# A nanobody against the helical face of an Hpt domain

The target is an Hpt domain-containing protein from Hyphomicrobiales, and the starting design is a nanobody that rests against its helices. Every structure and binding outcome here is computed, not measured.

Target sequence: MPIDMQALEKLKRVMGGGDEDLRELIESFLEEAPTLITALEHAYAEADHAGARRAAHSLKSNARDMGAMELGETCACIEGCYVAGNLPAASDIGRAKALHAQAAIELSSMLRRGA

Starting design: QVQLVESGGGSVQAGGSLRLSCAASGNYFDIRIMGWFRQAPGKEREGVAALSSFGTRTYYADSVKGRFTVSLDNAKNTVYLQMNSLKPEDTALYYCAATDFALPPRRYFGRGYDYWGQGTQVTVSA

Predicted complex (target, then binder):
């Protein structure tokens, strides 16, 4: 399932906000996450290991907040590779990109339904 | 327990520069140190600079725009505030603020932060 609705409900609860706060956060994720994906791809291609690790860490945390759990897990694995002194496979980067695209479609659909 | 520790404050002459640091102490993985606030004596605390929850955008109060820069060093899990062209009006106790969940932009200079540092004093002499 691309978006875990329990994560989004938890987010509303912990920030003490309502649907408008959640909507604004979803919009911010849709706007900013592509920058993080691009940063990850560029850092990986340029062998900028610290930059790739930073992008993966940020994507992991933010994806989990937004309920995009598969994206979060993929980014956790990418980050873990760098922490262990290893390189992730190029297919891991591609999977993160595909999972982000899937999450973005579902989150955009939720905005249209008034989520 | 999460504690935020600010450092880098001090006294400088007008026109000088200081770099503040904020790091979390304790064992945690997902805390987001996102905002800098300040409070001058006799005034209300005000937002100064913030990183977006997703880390790709920065926001500044009009009074510091162009002079202050917020940045993040994920390798050290530290947020910095570079303060250039300091003015006596910048004299204040500076706090960092953090949360362990994402916040929307309209909350960056408002409520929603659960963790606050004790503050570091910045004094700018004329």
């Amino acid at each position: 399932m691309p978006i875990d609705m329990q994560a989004l409900e938890k987010l509303k609860r912990v920030m003490g906000g309502g649907d408008e706060d959640l909507r604004e956060l979803i919009e911010s994720f849709l706007e900013e996450a592509p920058t993080l994906i691009t940063a990850l791809e560029h850092a990986y291609a340029e062998a900028d290991h610290a930059g790739a690790r930073r992008a993966a860490h940020s994507l992991k945390s933010n994806a989990r907040d937004m309920g995009a759990m598969e994206l979060g897990e993929t980014c956790a694995c990418i980050e873990g590779c760098y922490v262990a002194g290893n390189l992730p496979a190029a297919s891991d980067i591609g999977r993160a990109k595909a999972l982000h695209a899937q999450a973005a479609i579902e989150l955009s659909s939720m905005l249209r339904r008034g989520a | 327990q999460v504690q935020l520790v600010e450092s880098g404050g001090g006294s400088v002459q007008a026109g000088g520069s200081l770099r503040l640091s904020c790091a979390a102490s304790g064992n945690y993985f997902d805390i987001r140190i996102m905002g800098w606030f300040r409070q001058a004596p006799g005034k209300e605390r005000e937002g100064v600079a913030a990183l977006s929850s997703f880390g790709t955008r920065t926001y500044y109060a009009d009074s510091v725009k162009g002079r202050f820069t917020v940045s993040l060093d994920n390798a050290k899990n530290t947020v910095y505030l570079q303060m250039n062209s300091l003015k006596p009006e910048d004299t204040a106790l500076y706090y960092c603020a953090a949360t362990d969940f994402a916040l929307p932009p309209r909350r960056y200079f408002g409520r929603g932060y659960d963790y606050w540092g004790q503050g570091t004093q910045v004094t700018v002499s004329a």

Numbering is sequential along each chain, not by an antibody scheme. Residues belong to the binder unless marked as the target's.

In CDR1, Asp30 hydrogen-bonds to target Ser61 and Arg32 forms a salt bridge with target Asp65. CDR2 gathers around target Glu32, with Phe54 against target Ser28, Phe29, Glu32 and Asn62. In CDR3, Phe101 covers the nonpolar target residues Leu11, Val14 and Met15, while Pro104 through Arg107 face an acidic patch around target Asp21 and Glu24.

## The acidic patch and surrounding contacts

Trial 1 makes R106W, which is predicted to destabilize the complex severely. Arg106 lies along target Glu20 and forms salt bridges with target Asp21 and Glu24. The variant cannot be placed reliably, so it is only an inference that a bulky indole suits this charged surface poorly.

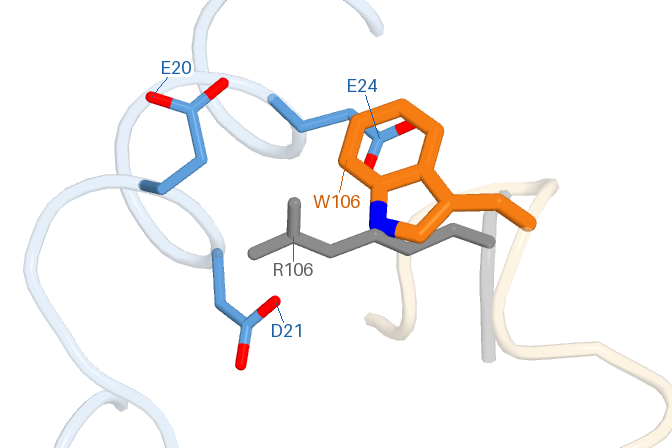
R106W laid onto the earlier design's pose near target Glu20, Asp21 and Glu24, with the old side chain gray, the new one orange and target residues blue. Each close-up shows one of several predicted models, with close polar atoms joined by dashes; the description keeps to bonds found in a majority of the models.

Trial 2 combines R32K, S52N, R57S and F101K, for a predicted loss. Lys32 retains the salt bridge to target Asp65, and Asn52 the hydrogen bond to target Glu32. Ser57 trades a salt bridge with target Glu31 for a hydrogen bond to target Glu32, and Lys101 leaves the nonpolar patch. Either of the latter changes could matter, but neither is isolated.

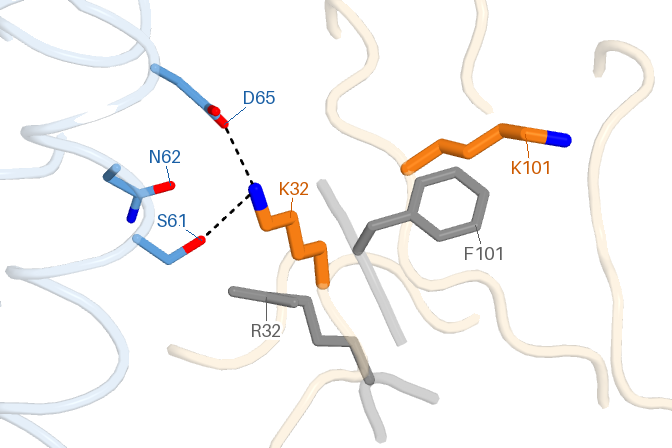
R32K and F101K with target Ser61, Asn62 and Asp65, the old binder laid onto the new pose.

With D30N, S52H, P104K and R106K in trial 3, the modelled interface deteriorates sharply. No dependable pose emerges to show the new contacts. Lysine preserves the charge at 106, but at 104 it replaces a compact ring seated against target Asp21, Glu24 and Leu25.

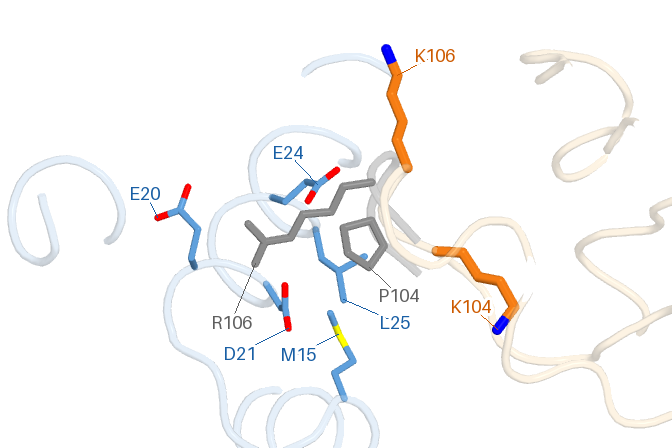
P104K and R106K with target Met15, Glu20, Asp21, Glu24 and Leu25.

Trial 4 makes P104V alone, and the design is far less likely to bind, by the model. Again the pose is uncertain. Valine is also small and nonpolar, which suggests that proline's shape or backbone restraint matters here.

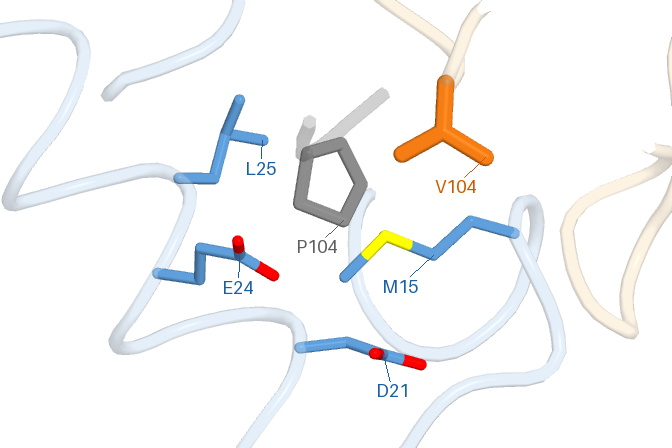
P104V laid onto the earlier design's pose, near target Met15, Asp21, Glu24 and Leu25.

## The edges of the site

Trial 5, R111S, leaves the prediction essentially unchanged. Arg111 only grazes target Met15 and Gly16, and serine makes no lasting contact, as fits a peripheral position. Phe54 loses its backbone hydrogen bond to target Ser58 at no evident cost. The starting design remains the best design so far.

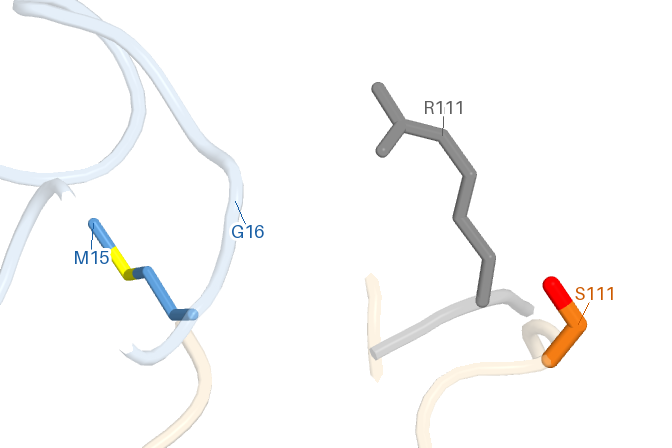
R111S beside target Met15 and Gly16.

Trial 6 makes F29L in CDR1, which is predicted to stabilize the complex. The binder's Phe29 only brushes target His57, whereas Leu29 rests against target Arg54 and His57 and bonds to that histidine through the backbone. Asp30 also bonds to the histidine, and Phe54 shifts from target Ser28, Phe29 and Glu32 toward target Arg54 and Ala55. The smaller side chain may let both loops settle against this helix. F29L is carried forward.

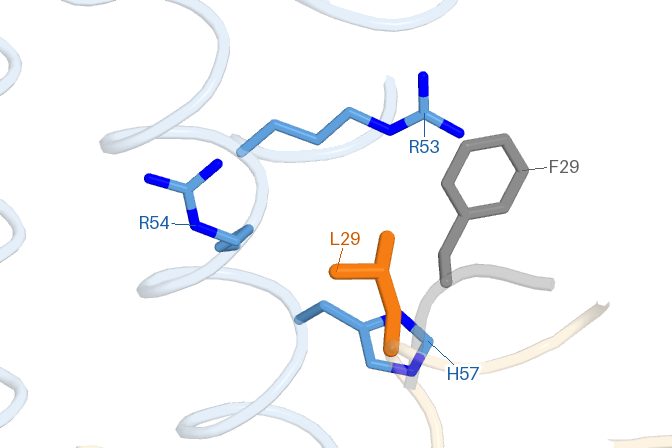
F29L with target Arg53, Arg54 and His57, the old binder laid onto the new pose.

## CDR2 and its neighbouring loops

Trial 7 pairs D30H with T56N and gives a large predicted loss. His30 lacks the aspartate's hydrogen bond to target His57. Thr56 bonds to target Glu32 and touches target Thr35, but Asn56 scarcely reaches either. Leu29 and Ser52 also lose contacts, suggesting that both loops are unseated.

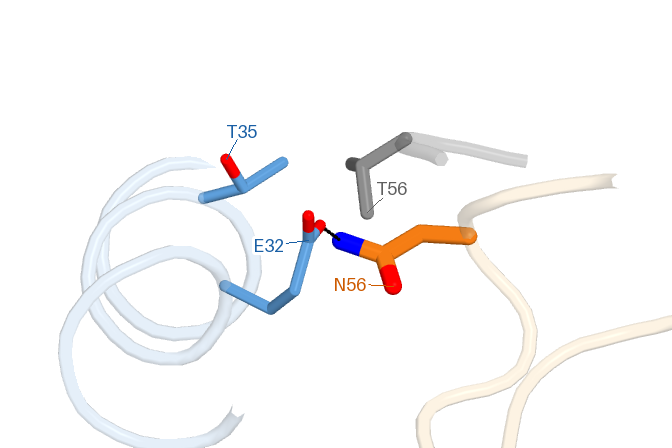
T56N beside target Glu32 and Thr35.

In trial 8, with Y28T, T56V, A102P and P105R, the modelled interface improves. Val56 lies against target Glu32 and Thr35 without threonine's hydrogen bond, so that bond appears dispensable. Pro102 keeps alanine's contact with target Leu25 and may stiffen CDR3. Arg105 makes a backbone hydrogen bond to target Glu24, which proline simply touched, and position 28 stays out of steady contact. The credit cannot be divided, and all four edits are kept.

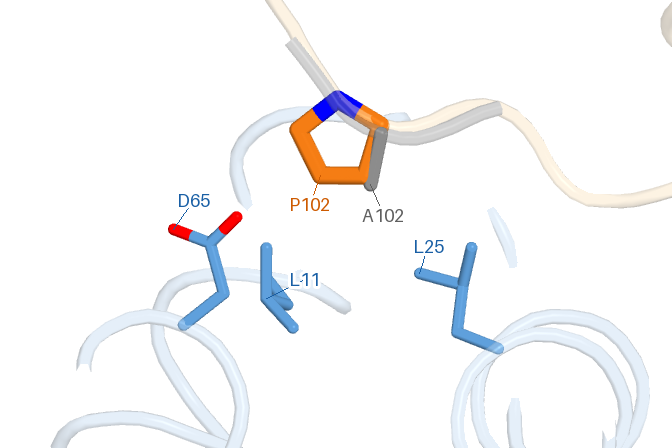
A102P with target Leu11, Leu25 and Asp65.

Trial 9 introduces R106S and Y108V, for a predicted gain. Ser106 gives up the salt bridges to target Asp21 and Glu24, but hydrogen-bonds to the glutamate through both side chain and backbone. Arg105 now leans on that glutamate too. Neither residue at 108 holds a target contact, though an indirect effect is possible. Both edits are carried forward, and positive charge at 106 appears unnecessary in this version of the loop.

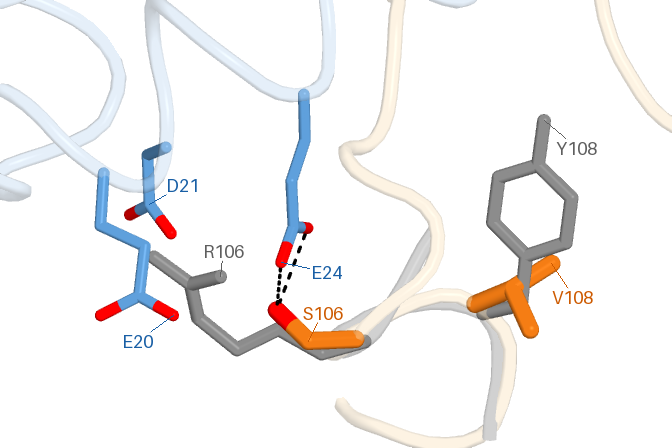
R106S and Y108V with target Glu20, Asp21 and Glu24.

Trial 10 makes D30Y, R57D, Y59H and R105Y, together predicted to destabilize the complex greatly. Arg57, by now salt-bridged to target Glu32, becomes a negative charge beside target Glu31 and Glu32. Tyr105 loses arginine's salt bridge to target Glu27, Tyr30 the bond to target His57, and His59 a faint contact with target Ser28. Poorer charge matching is a plausible cause.

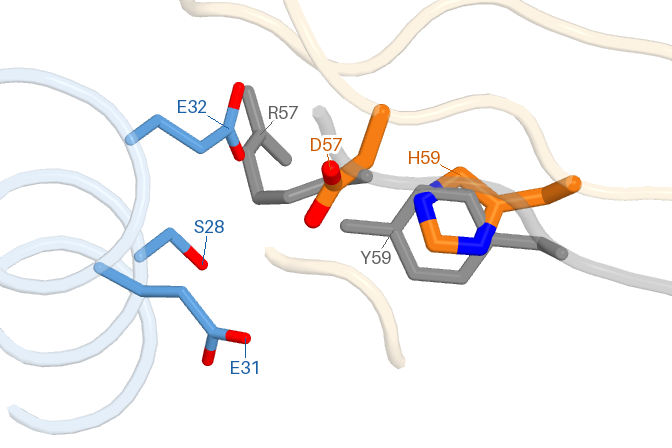
R57D and Y59H with target Ser28, Glu31 and Glu32.

## CDR3 around target Leu25

P102F and S106R, in trial 11, make binding much less likely, by the model. In the best design so far, Pro102 only skims the target. Phe102 presses on target Leu25 and Asp65, and Arg106 swaps serine's bonds to target Glu24 for a salt bridge with target Asp21. Phe54, Arg57 and Pro104 each lose contact, so the added bulk may displace the binder.

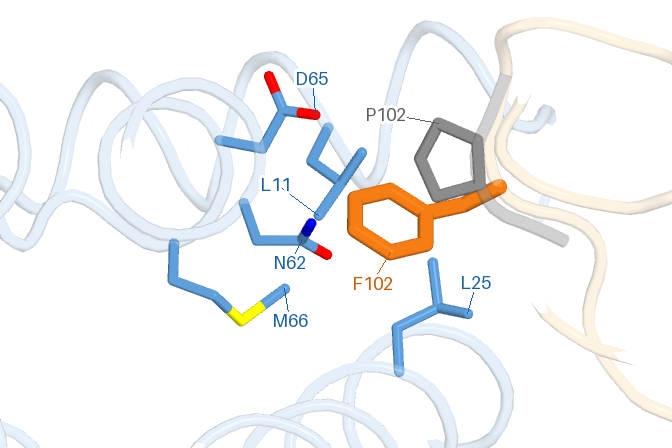
P102F among target Leu11, Leu25, Asn62, Asp65 and Met66.

Trial 12 joins R57K and P104Y, and the predicted loss is large. Lys57 pairs with target Glu31 instead of Glu32. Tyr104 gains a hydrogen bond to target Asp21 but lacks proline's contact with target Met15, and Arg105 comes away from target Glu24. As with P104V, proline seems to hold a useful loop shape, although R57K may contribute.

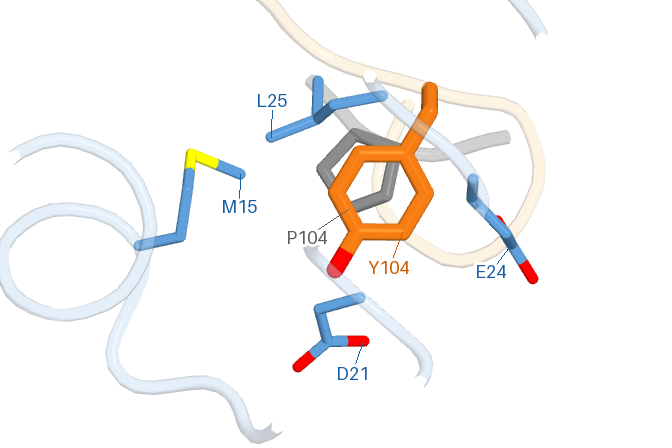
P104Y with target Met15, Asp21, Glu24 and Leu25.

With P102L in trial 13, the modelled interface deteriorates. Leucine sits more firmly than proline against target Leu11, Leu25 and Asp65, but Arg32 loses its packing against target Ser61, as does Arg105 against target Glu24. Filling this space apparently costs more nearby than it gains locally.

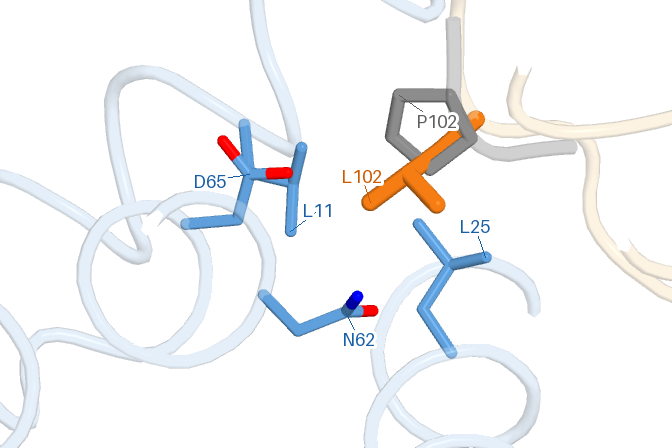
P102L among target Leu11, Leu25, Asn62 and Asp65.

Trial 14, S106D, is predicted to destabilize the complex. Serine's hydrogen bonds to target Glu24 disappear, and the new carboxylate sits near target Asp21. Repulsion probably shifts the loop, since Phe101 loses target Met15 and Arg105 loses its salt bridge to target Glu27.

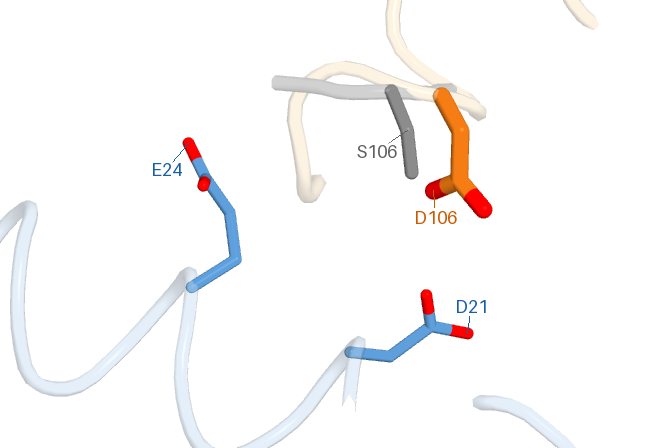
S106D beside target Asp21 and Glu24.

## CDR1 and the nonpolar patches

Trial 15 combines L29Y, S52T, Y59I and F101R, giving a steep predicted loss. Tyr29 extends its contacts to target Arg53, Thr52 keeps the bond to target Glu32, and Ile59 loses only a glancing contact. Arg101 hardly reaches target Val14, where phenylalanine covered both it and target Met15. Uncovering that patch may contribute, as with F101K, but Asp30 and Phe54 also lose contacts.

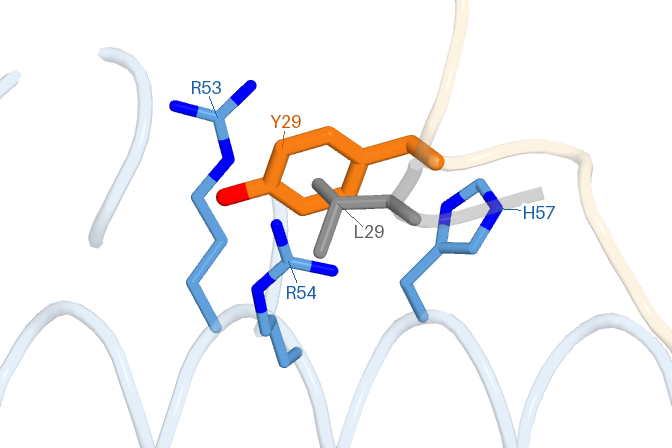
L29Y with target Arg53, Arg54 and His57.

Trial 16 makes R32A, and the modelled interface deteriorates severely. Alanine can neither reach target Ser61 nor pair with target Asp65, and Phe101 also lifts off target Val14 and Met15. This single edit suggests that Arg32 helps position the binder well beyond CDR1.

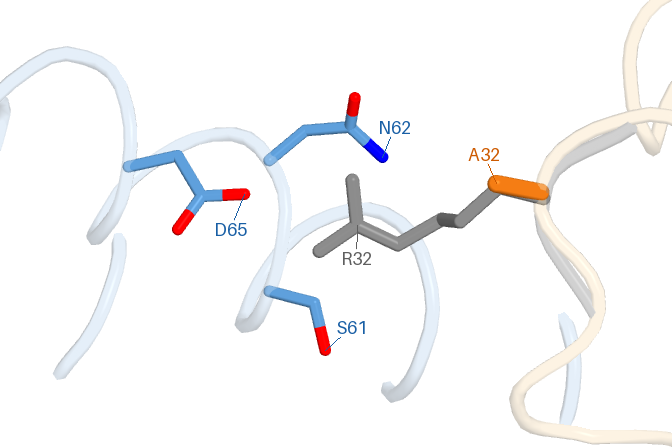
R32A with target Ser61, Asn62 and Asp65.

After S53T, F54I, V56I and S106T in trial 17, the design is less likely to bind, by the model. Phe54 spans target Leu36, Ala39, Arg54, Ala55 and Ser58, whereas Ile54 reaches only target Glu32, Thr35 and Leu36. Ile56 keeps valine's partners, Thr53 loses a backbone bond to target Arg54, and Thr106 bonds to target Asp21 instead of Glu24. Losing the ring's reach between helices is one possible cause.

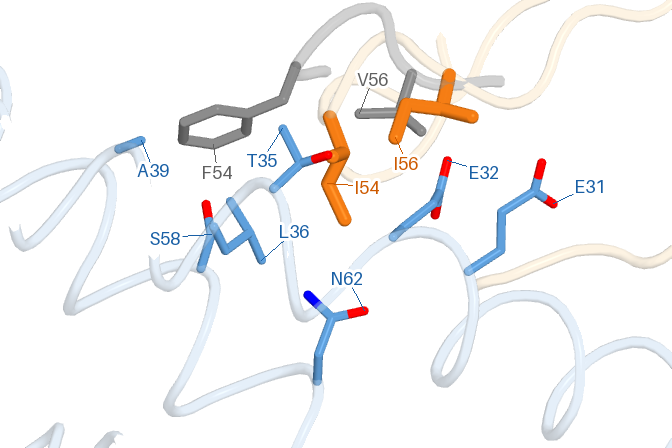
F54I and V56I with target Glu31, Glu32, Thr35, Leu36, Ala39 and Ser58.

## The whole interface

The best design overall comes from trial 9 and carries Y28T, F29L, T56V, A102P, P105R, R106S and Y108V. Its interface is modelled with confidence, and its predicted gain over the start is large.

Final design: QVQLVESGGGSVQAGGSLRLSCAASGNTLDIRIMGWFRQAPGKEREGVAALSSFGVRTYYADSVKGRFTVSLDNAKNTVYLQMNSLKPEDTALYYCAATDFPLPRSRVFGRGYDYWGQGTQVTVSA

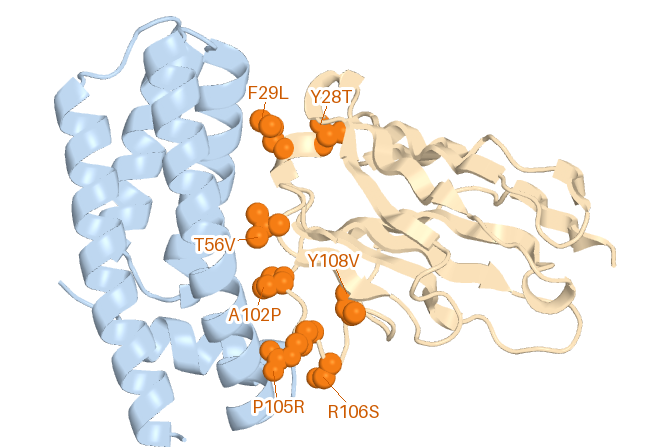
The final complex, with the target pale blue, the binder pale orange and side chains that differ from the start as orange spheres.

The predictions favor positive charge at particular places on this acidic target: Arg32 opposite target Asp65, Arg57 near target Glu31 and Glu32, and Arg105 near target Glu27. Only Arg32 is tested alone. Arg107 pairs with target Asp21 but is never varied.

For packing, they favor leucine at 29 against target Arg54 and His57, and proline at 104 against target Met15, Asp21, Glu24 and Leu25. Grouped edits also point to phenylalanine at 54 between helices, phenylalanine at 101 over target Val14 and Met15, and a compact branched residue at 56. Short polar side chains supply hydrogen bonds, from Asp30 to target His57, Ser52 to target Glu32 and Ser106 to target Glu24.

The predictions disfavor truncating Arg32, replacing Pro104, enlarging Pro102, and placing tryptophan or aspartate at 106. Less directly, they disfavor an acid at 57 or a positive charge at 101. In these models, a larger side chain's extra contacts tend not to pay when its neighbours lose theirs.